The starting design is a 63-residue minibinder that lays a strand and a helix against its target, a Por secretion system C-terminal sorting domain-containing protein from a Cyclobacteriaceae bacterium. All structures and binding effects described here are computed, not measured, and may be mistaken.

Target sequence: MKLTLITVLLSISVQIFANSPTTMAIVSNETSGIYKVVYQGQETGKVKMTILNNRQQVVFTEVIAQVSAFIRPYNFSGMEAGEYTIVLEDKTGKQVEKISYRKNVVVSTIHVAKLAHEDGKYILSATNNGTENILINIYDAKENIVYSKHEKVSGNFALIYNLKNVMSHSIRFEIVSDTGKVTSIVY

Starting binder sequence: MKEEYESEKNPEEFLEEVKKEYEKKYPGYIIIPDYRIEGKKIENGYKYTLYFDLVEDEKKLEQ

This is the structural model for those sequences.
Amino acid sequence: MKLTLITVLLSISVQIFANSPTTMAIVSNETSGIYKVVYQGQETGKVKMTILNNRQQVVFTEVIAQVSAFIRPYNFSGMEAGEYTIVLEDKTGKQVEKISYRKNVVVSTIHVAKLAHEDGKYILSATNNGTENILINIYDAKENIVYSKHEKVSGNFALIYNLKNVMSHSIRFEIVSDTGKVTSIVY
Amino acid sequence: MKEEYESEKNPEEFLEEVKKEYEKKYPGYIIIPDYRIEGKKIENGYKYTLYFDLVEDEKKLEQ
């Protein structure tokens, strides 16, 4: 008994769309407050950008016409620190990314010490991971201001204060960061 | 400033090429951080528009 093999060639045509998937990425420099949105879409068209704060309120929106790709900066300087949601919508749908905007944070550890062998001298030291403007206030025991100055600080730093001529039984240092954090240290 | 380019590269690769070109042509200068790029697909890649300025690189100017 001979078995005849009949081979049926089934041709299936598969059309593959060559378009790359839509992408959105966020690139930031922690020291500048600028977040760049990198977009690569499938076709030229309208792109709607929406930025929401942590209370889901729209703080910015725009429509970018006739684009298929971009790199676009969004400047958060002057806005509240916190979580933001960036929504990009094009013809293929929505892309959603969350960012955590922090002002240029001078690092959390602030110390003030009185120099043991130099009468009336104090050292303020801190570690930080960026650049920040801070306000340094110094008060006497009656809360009179004896020093007030904005300092631009970058990286680890130390500042020496000579308060020998301040006739007070105690001294209070007040350090106000760009974020509004207040550190108070009494000697 | 505004400059137009055609490139087959994606926006990130295109940007890196342009940065190298400007660094070579204008030593001591960098593209301002808030630059932007817009691109439109064309037959053989993208037509990019770069919106930028050149500023002195302060890190390279320290004495």
């Amino acid at each position: 008994m001979k078995l005849t093999l009949i081979t049926v060639l089934l041709s299936i045509s598969v059309q593959i769309f060559a378009n790359s998937p839509t992408t959105m990425a966020i690139v930031s420099n922690e020291t500048s407050g600028i977040y760049k949105v990198v977009y690569q879409g499938q076709e030229t068209g309208k792109v709607k950008m929406t930025i929401l704060n942590n209370r889901q309120q729209v703080v910015f929106t725009e429509v970018i016409a006739q684009v298929s790709a971009f790199i676009r900066p969004y400047n958060f300087s002057g806005m509240e620190a916190g979580e933001y949601t960036i929504v990009l919508e094009d013809k293929t749908g929505k892309q959603v990314e969350k960012i955590s905007y922090r002002k240029n944070v001078v690092v959390s550890t602030i110390h003030v010490a009185k120099l043991a062998h130099e009468d009336g001298k104090y050292i303020l030291s801190a570690t930080n991971n960026g650049t920040e403007n801070i306000l340094i206030n110094i008060y006497d025991a009656k809360e009179n201001i004896v020093y007030s100055k904005h300092e631009k600080v970058s990286g680890n730093f130390a500042l020496i204060y000579n308060l020998k001529n301040v006739m007070s039984h105690s001294i209070r240092f007040e350090i106000v960061s760009d974020t509004g954090k207040v550190t108070s240290i009494v000697y | 400033m505004k400059e137009e380019y055609e490139s087959e590269k994606n926006p990130e690769e295109f940007l890196e090429e342009v940065k190298k070109e400007y660094e070579k042509k204008y030593p001591g200068y960098i593209i301002i951080p808030d630059y932007r790029i817009e691109g439109k697909k064309i037959e053989n890649g993208y037509k990019y528009t770069l919106y930028f300025d050149l500023v002195e690189d302060e890190k390279k100017l320290e004495q």

The binder's third strand pairs with the target through backbone hydrogen bonds, from Ile37 to target Ile71 and from Gly39 to target Ser68 and Ala69. Binder Glu38 adds a salt bridge to target Arg72. The first helix covers target Val38, Ala69 and Ile71, and the loop leading into the third strand meets target Lys36.

The first variant, P11I/E12L, alters the helix, where Pro11 rests on target Ala69 and Ile71 and Glu12 on target Val38. Predicted binding is stronger, and this becomes the running best. In a shifted pose, both positions keep their partners, while Ile11 adds contact with target Phe70 and a backbone hydrogen bond to target Gln40. Nonpolar side chains probably suit this hydrophobic patch, though neither change is tested alone.

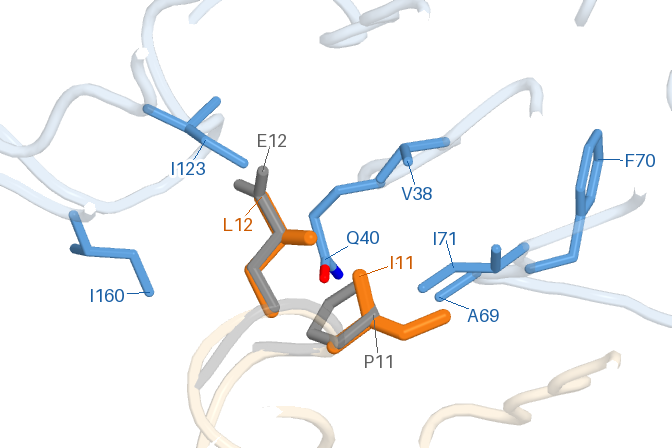
P11I/E12L near target Val38, Gln40, Ala69, Phe70 and Ile71, with old side chains in gray, new ones in orange and target residues in blue. These views use one predicted model apiece and draw its polar contacts as dashes; the text follows the consensus of the predictions, so the two can differ.

In L15I/D34N, the residues replaced are Leu15, which lies against target Ile71, and Asp34, a loop residue that grazes target Ile34 and Pro73. The modelled interface improves, and both changes are kept. Asn34 settles onto those two target residues, whereas Ile15 draws back from target Ile71. A neutral amide may be easier than a carboxylate to place against nonpolar side chains.

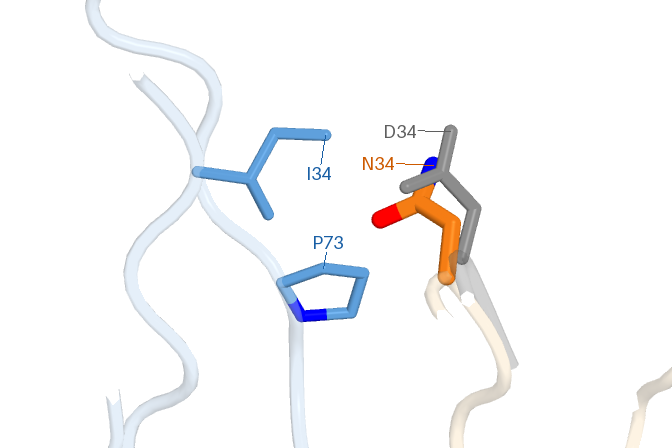
D34N beside target Ile34 and Pro73.

Y35A/K40R/K41F changes loop residue Tyr35, which covers target Lys36 and Ile71, and two strand lysines. Lys40 leans on target Gln66, and Lys41 hydrogen-bonds to target Gln42 and Ser68. The variant is expected to be a much weaker binder and is dropped. It cannot be placed reliably on the target. Loss of the tyrosine ring is a plausible cause, but the lysine changes may contribute.

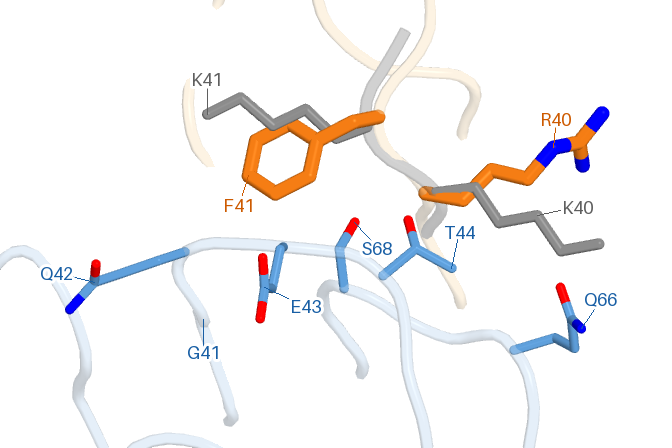
K40R/K41F with target Gly41 to Thr44, Gln66 and Ser68.

I15L/E38P restores leucine where Ile15 skims target Ile71, and replaces Glu38, the salt-bridge partner of target Arg72. Predicted binding is far weaker, so the running best stands. No dependable binding mode emerges. Since earlier designs accommodate Leu15, suspicion falls on the proline, which may distort the pairing strand.

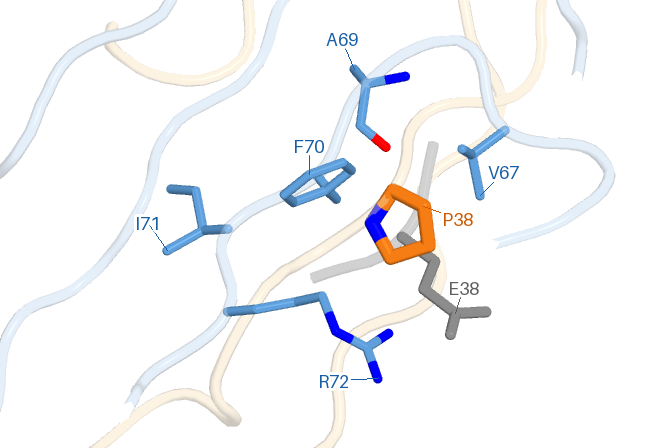
E38P alongside target Val67 and Ala69 to Arg72.

N34L/K59E involves two loop residues: Asn34 sits on target Ile34 and Pro73, and Lys59 brushes target Val8. The pair is predicted to impair binding and is not retained. The binder moves, with Leu34 touching target Ile34 and Asn156 but no longer Pro73, and Glu59 finding no lasting partner. Leucine may draw the loop into a less favorable position.

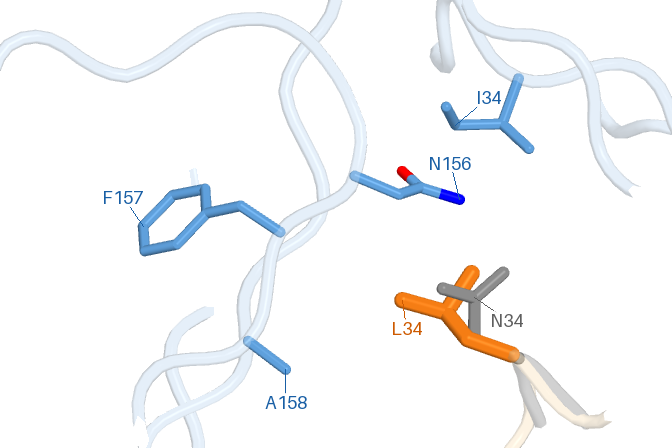
N34L among target Ile34, Asn156, Phe157 and Ala158.

R36W/K41H acts on the pairing strand. Arg36 lies against target Pro73 and the like-charged Arg72, while Lys41 bonds to target Gln42 and Ser68. The modelled interface deteriorates, and the running best is unchanged. In a shifted pose, Trp36 keeps both partners without the charge repulsion, and His41 contacts target Gln42, Glu43, Thr44 and Ser68. These seemingly favorable contacts do not explain the result.

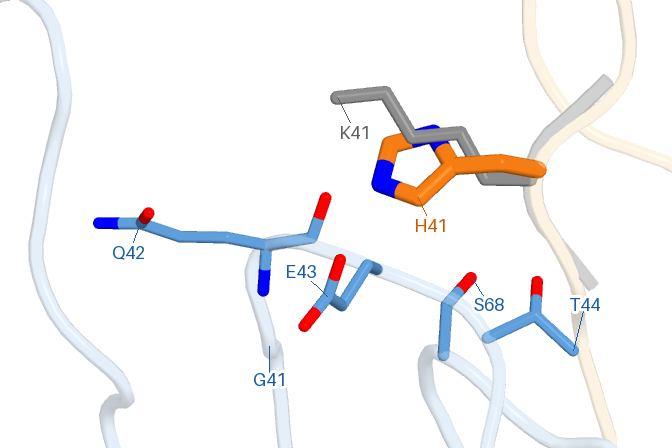
K41H next to target Gly41 to Thr44 and Ser68.

N10E/I37M replaces Asn10, a loop residue in marginal contact with target Gln40, and Ile37, which meets target Ile71 through both backbone and side chain. A much weaker binder is expected, and neither change is kept. The variant's placement is too uncertain to assign contacts. Flexible methionine may anchor the strand less well than a branched side chain, although the new charge could also matter.

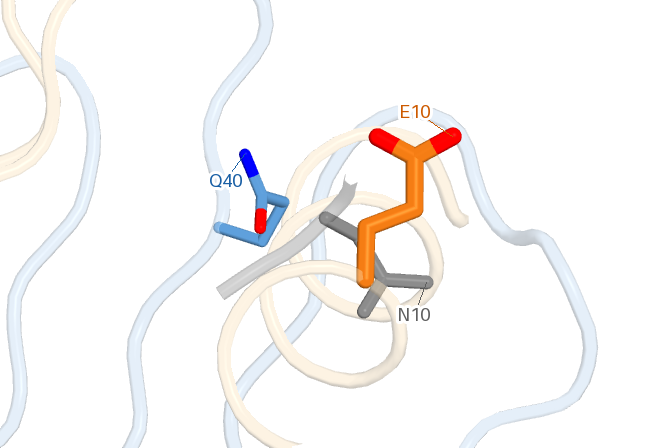
N10E near target Gln40.

S7D/G39A/E62K combines changes at Ser7 and Glu62, which have no stable target contacts, with one at Gly39, whose backbone pairs with target Ser68 and Ala69. It is predicted to impair binding severely and is discarded. No reliable complex is obtained. As only Gly39 lies at the interface, the likeliest explanation is that even a methyl group disturbs the close strand pairing there.

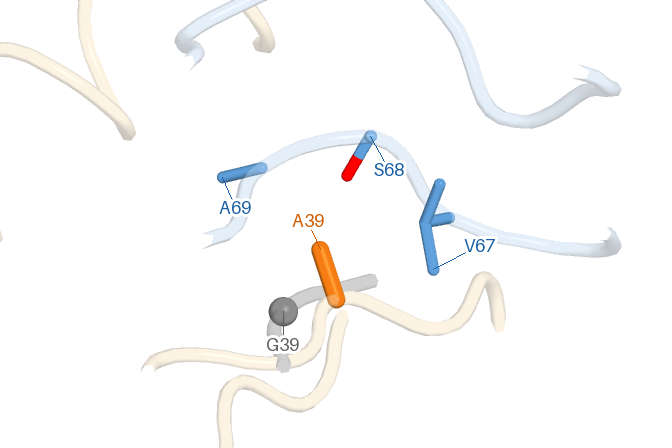
G39A opposite target Val67, Ser68 and Ala69.

P33E/R36I/I37L spans the loop and strand. Pro33 makes a backbone hydrogen bond to target Lys36, Arg36 abuts target Arg72 and Pro73, and Ile37 pairs with target Ile71. Predicted binding is stronger, and all three changes enter the running best. Glu33 retains the backbone bond, adds hydrogen bonds to target Asn29 and Ser32, and touches target Ile34. Ile36 rests on target Pro73, and Leu37 preserves the pairing. The added polar contacts and the relief of charge repulsion probably both help, but their shares cannot be separated.

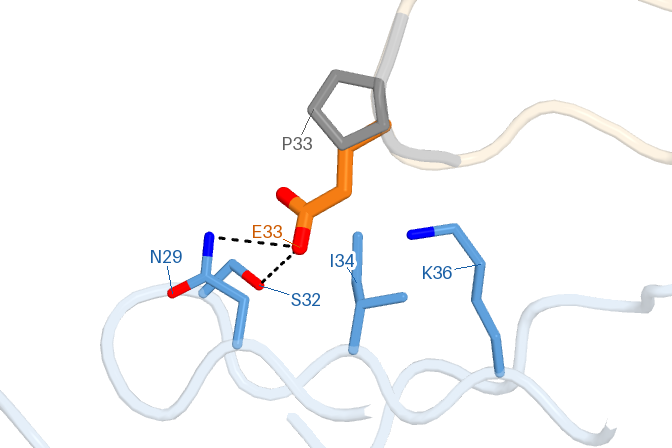
P33E with target Asn29, Ser32, Ile34 and Lys36.

K40S/K41Y exchanges Lys40, which contacts target Gln66, and Lys41, whose backbone now bonds to target Thr44 and Ser68. The modelled interface deteriorates sharply, so both lysines stay. Ser40 hardly reaches the target. Tyr41 gains hydrogen bonds to target Gln40 and Gly41, but the pose moves, binder Ile11 and Tyr46 lose their bonds to target Gln40, and binder Lys19 approaches the like-charged target Lys36. The tyrosine may gain its contacts at the expense of more useful ones.

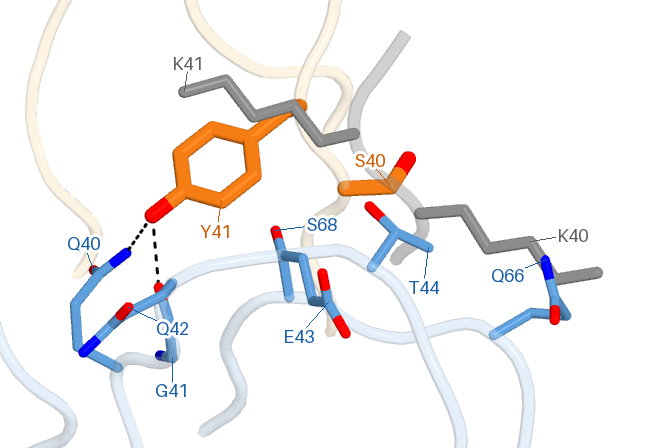
K40S/K41Y beside target Gln40 to Thr44, Gln66 and Ser68.

In E33V/K60N, valine replaces the glutamate that engages target Asn29, Ser32, Ile34 and Lys36, and asparagine replaces a lysine with no persistent target contact. Predicted binding is much weaker, and the variant is set aside. Neither new residue holds on to the target, which suggests that the polar contacts of Glu33 help secure the loop.

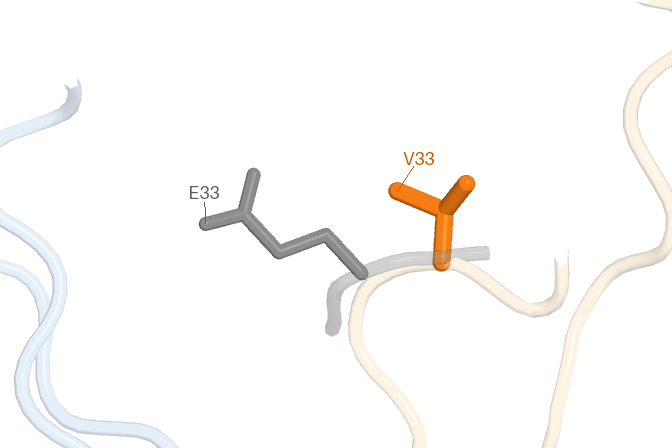
E33V, with no target residue near enough to show.

I11V/E38L shortens Ile11, which covers target Ala69, Phe70 and Ile71, and replaces Glu38, which touches target Val67 and pairs with target Arg72. Predicted binding is essentially unchanged, and the running best is retained. Val11 makes the same contacts as isoleucine, while Leu38 lies against target Arg72. The salt bridge therefore seems replaceable by nonpolar contact, unless the two changes offset each other.

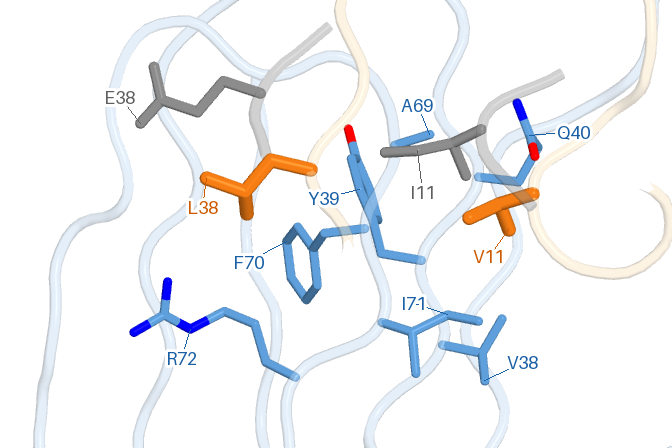
I11V/E38L with target Val38 to Gln40 and Ala69 to Arg72.

E33D/I36P shortens the glutamate that reaches target Asn29 and Ser32 and puts proline where Ile36 meets target Pro73. This variant is expected to be a far weaker binder and is not carried forward. Asp33 trades those two hydrogen bonds for a salt bridge with target Lys36, and Pro36 makes only glancing contact. As the binder shifts, its Asn34 and Tyr35 lose their packing. Aspartate may be too short, and proline may deform the start of the strand.

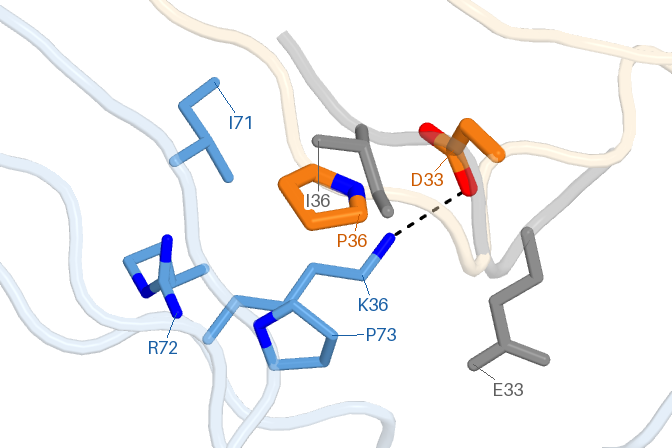
E33D/I36P near target Lys36, Ile71, Arg72 and Pro73.

N34D/K40P returns aspartate to the place of Asn34, now resting on target Pro73, and replaces Lys40 beside target Gln66. The changes are predicted to impair binding greatly and are rejected. Asp34 forms a salt bridge with target Lys36, Pro40 scarcely touches the target, and the helix loses contacts with target Val38, Gln40 and Ile71. Binder Ile36 now pairs with the backbone of target Ile71, suggesting that the strand has slipped out of register, perhaps because of the proline.

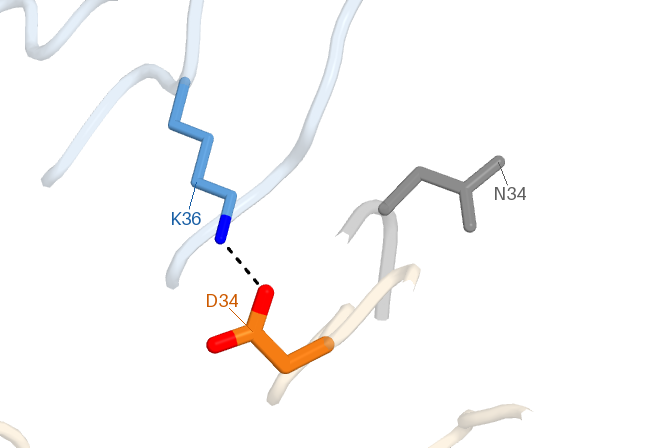
N34D beside target Lys36.

I32D/Y48L changes Ile32 in the loop and Tyr48 in the fourth strand, neither of which touches the target consistently. The modelled interface improves, making this the running best. The new residues also stay clear of the target. Elsewhere, binder Lys9 gains a backbone hydrogen bond to target Gln40, Ile11 reaches target Val38, and Tyr46 exchanges its hydrogen bond to target Gln40 for packing, while binder Asn34 and Glu38 lose some contact. The effect is presumably indirect, and the contacts offer no clear explanation.

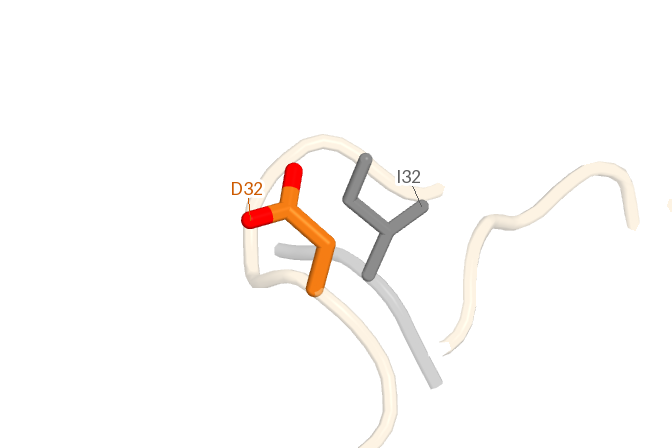
I32D, with no target residue within drawing range.

K40P/K41R replaces Lys40, on target Gln66, and Lys41, which lies against target Gln42 and bonds through its backbone to target Thr44 and Ser68. Predicted binding is far weaker, and the lysines are kept. In the altered pose, Pro40 meets target Thr44 instead, Arg41 retains only the backbone bonds, and binder Lys9 loses its bond to target Gln40. Proline again seems poorly suited to this strand, though arginine may share the responsibility.

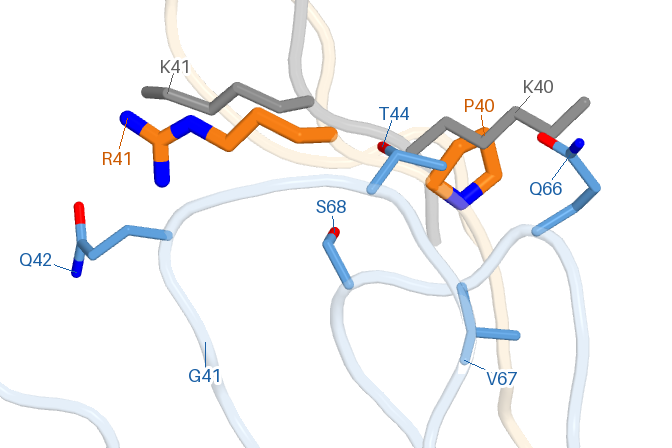
K40P/K41R with target Gly41, Gln42, Thr44 and Gln66 to Ser68.

The best design overall carries P11I/E12L/L15I/I32D/P33E/D34N/R36I/I37L/Y48L. It is expected to be a much stronger binder than the starting design, and its interface is modelled with confidence.

Final binder sequence: MKEEYESEKNILEFIEEVKKEYEKKYPGYIIDENYILEGKKIENGYKLTLYFDLVEDEKKLEQ

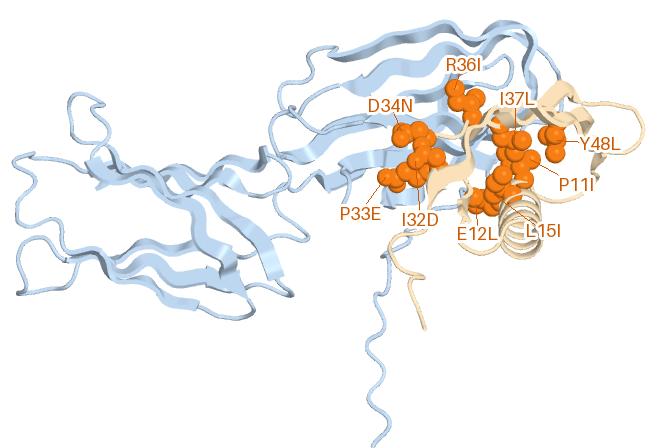
The whole final complex, with the target in pale blue, the binder in pale orange and side chains that differ from the start as orange spheres.

For this target, the predictions favor a regular binder strand paired with target Ser68 to Ile71. That strand does best with an uncharged residue such as isoleucine at position 36, leucine or isoleucine at 37, glycine at 39 and lysines at 40 and 41, while position 38 appears to accept glutamate or leucine. Aliphatic side chains at binder positions 11, 12 and 15 cover the patch formed by target Val38 and Ala69 to Ile71. In the binder's loop, the favored residues are Glu33, long enough to reach target Asn29 and Ser32, a neutral polar Asn34, and Tyr35 across target Lys36 and Ile71. Binder Tyr46 adds packing on target Gln40, Ser68 and Ala69, and binder Asp32 and Leu48 are favored together without direct contact.

The predictions disfavor proline in the pairing strand, alanine at binder position 35 or 39, methionine at 37, leucine at 34, shortening Glu33 to aspartate or valine, and replacing the two strand lysines. Each of these preferences is inferred from changes made in combination. New local contacts, even salt bridges, bring no predicted gain when they come with the loss of the helix's or loop's existing hold on the target.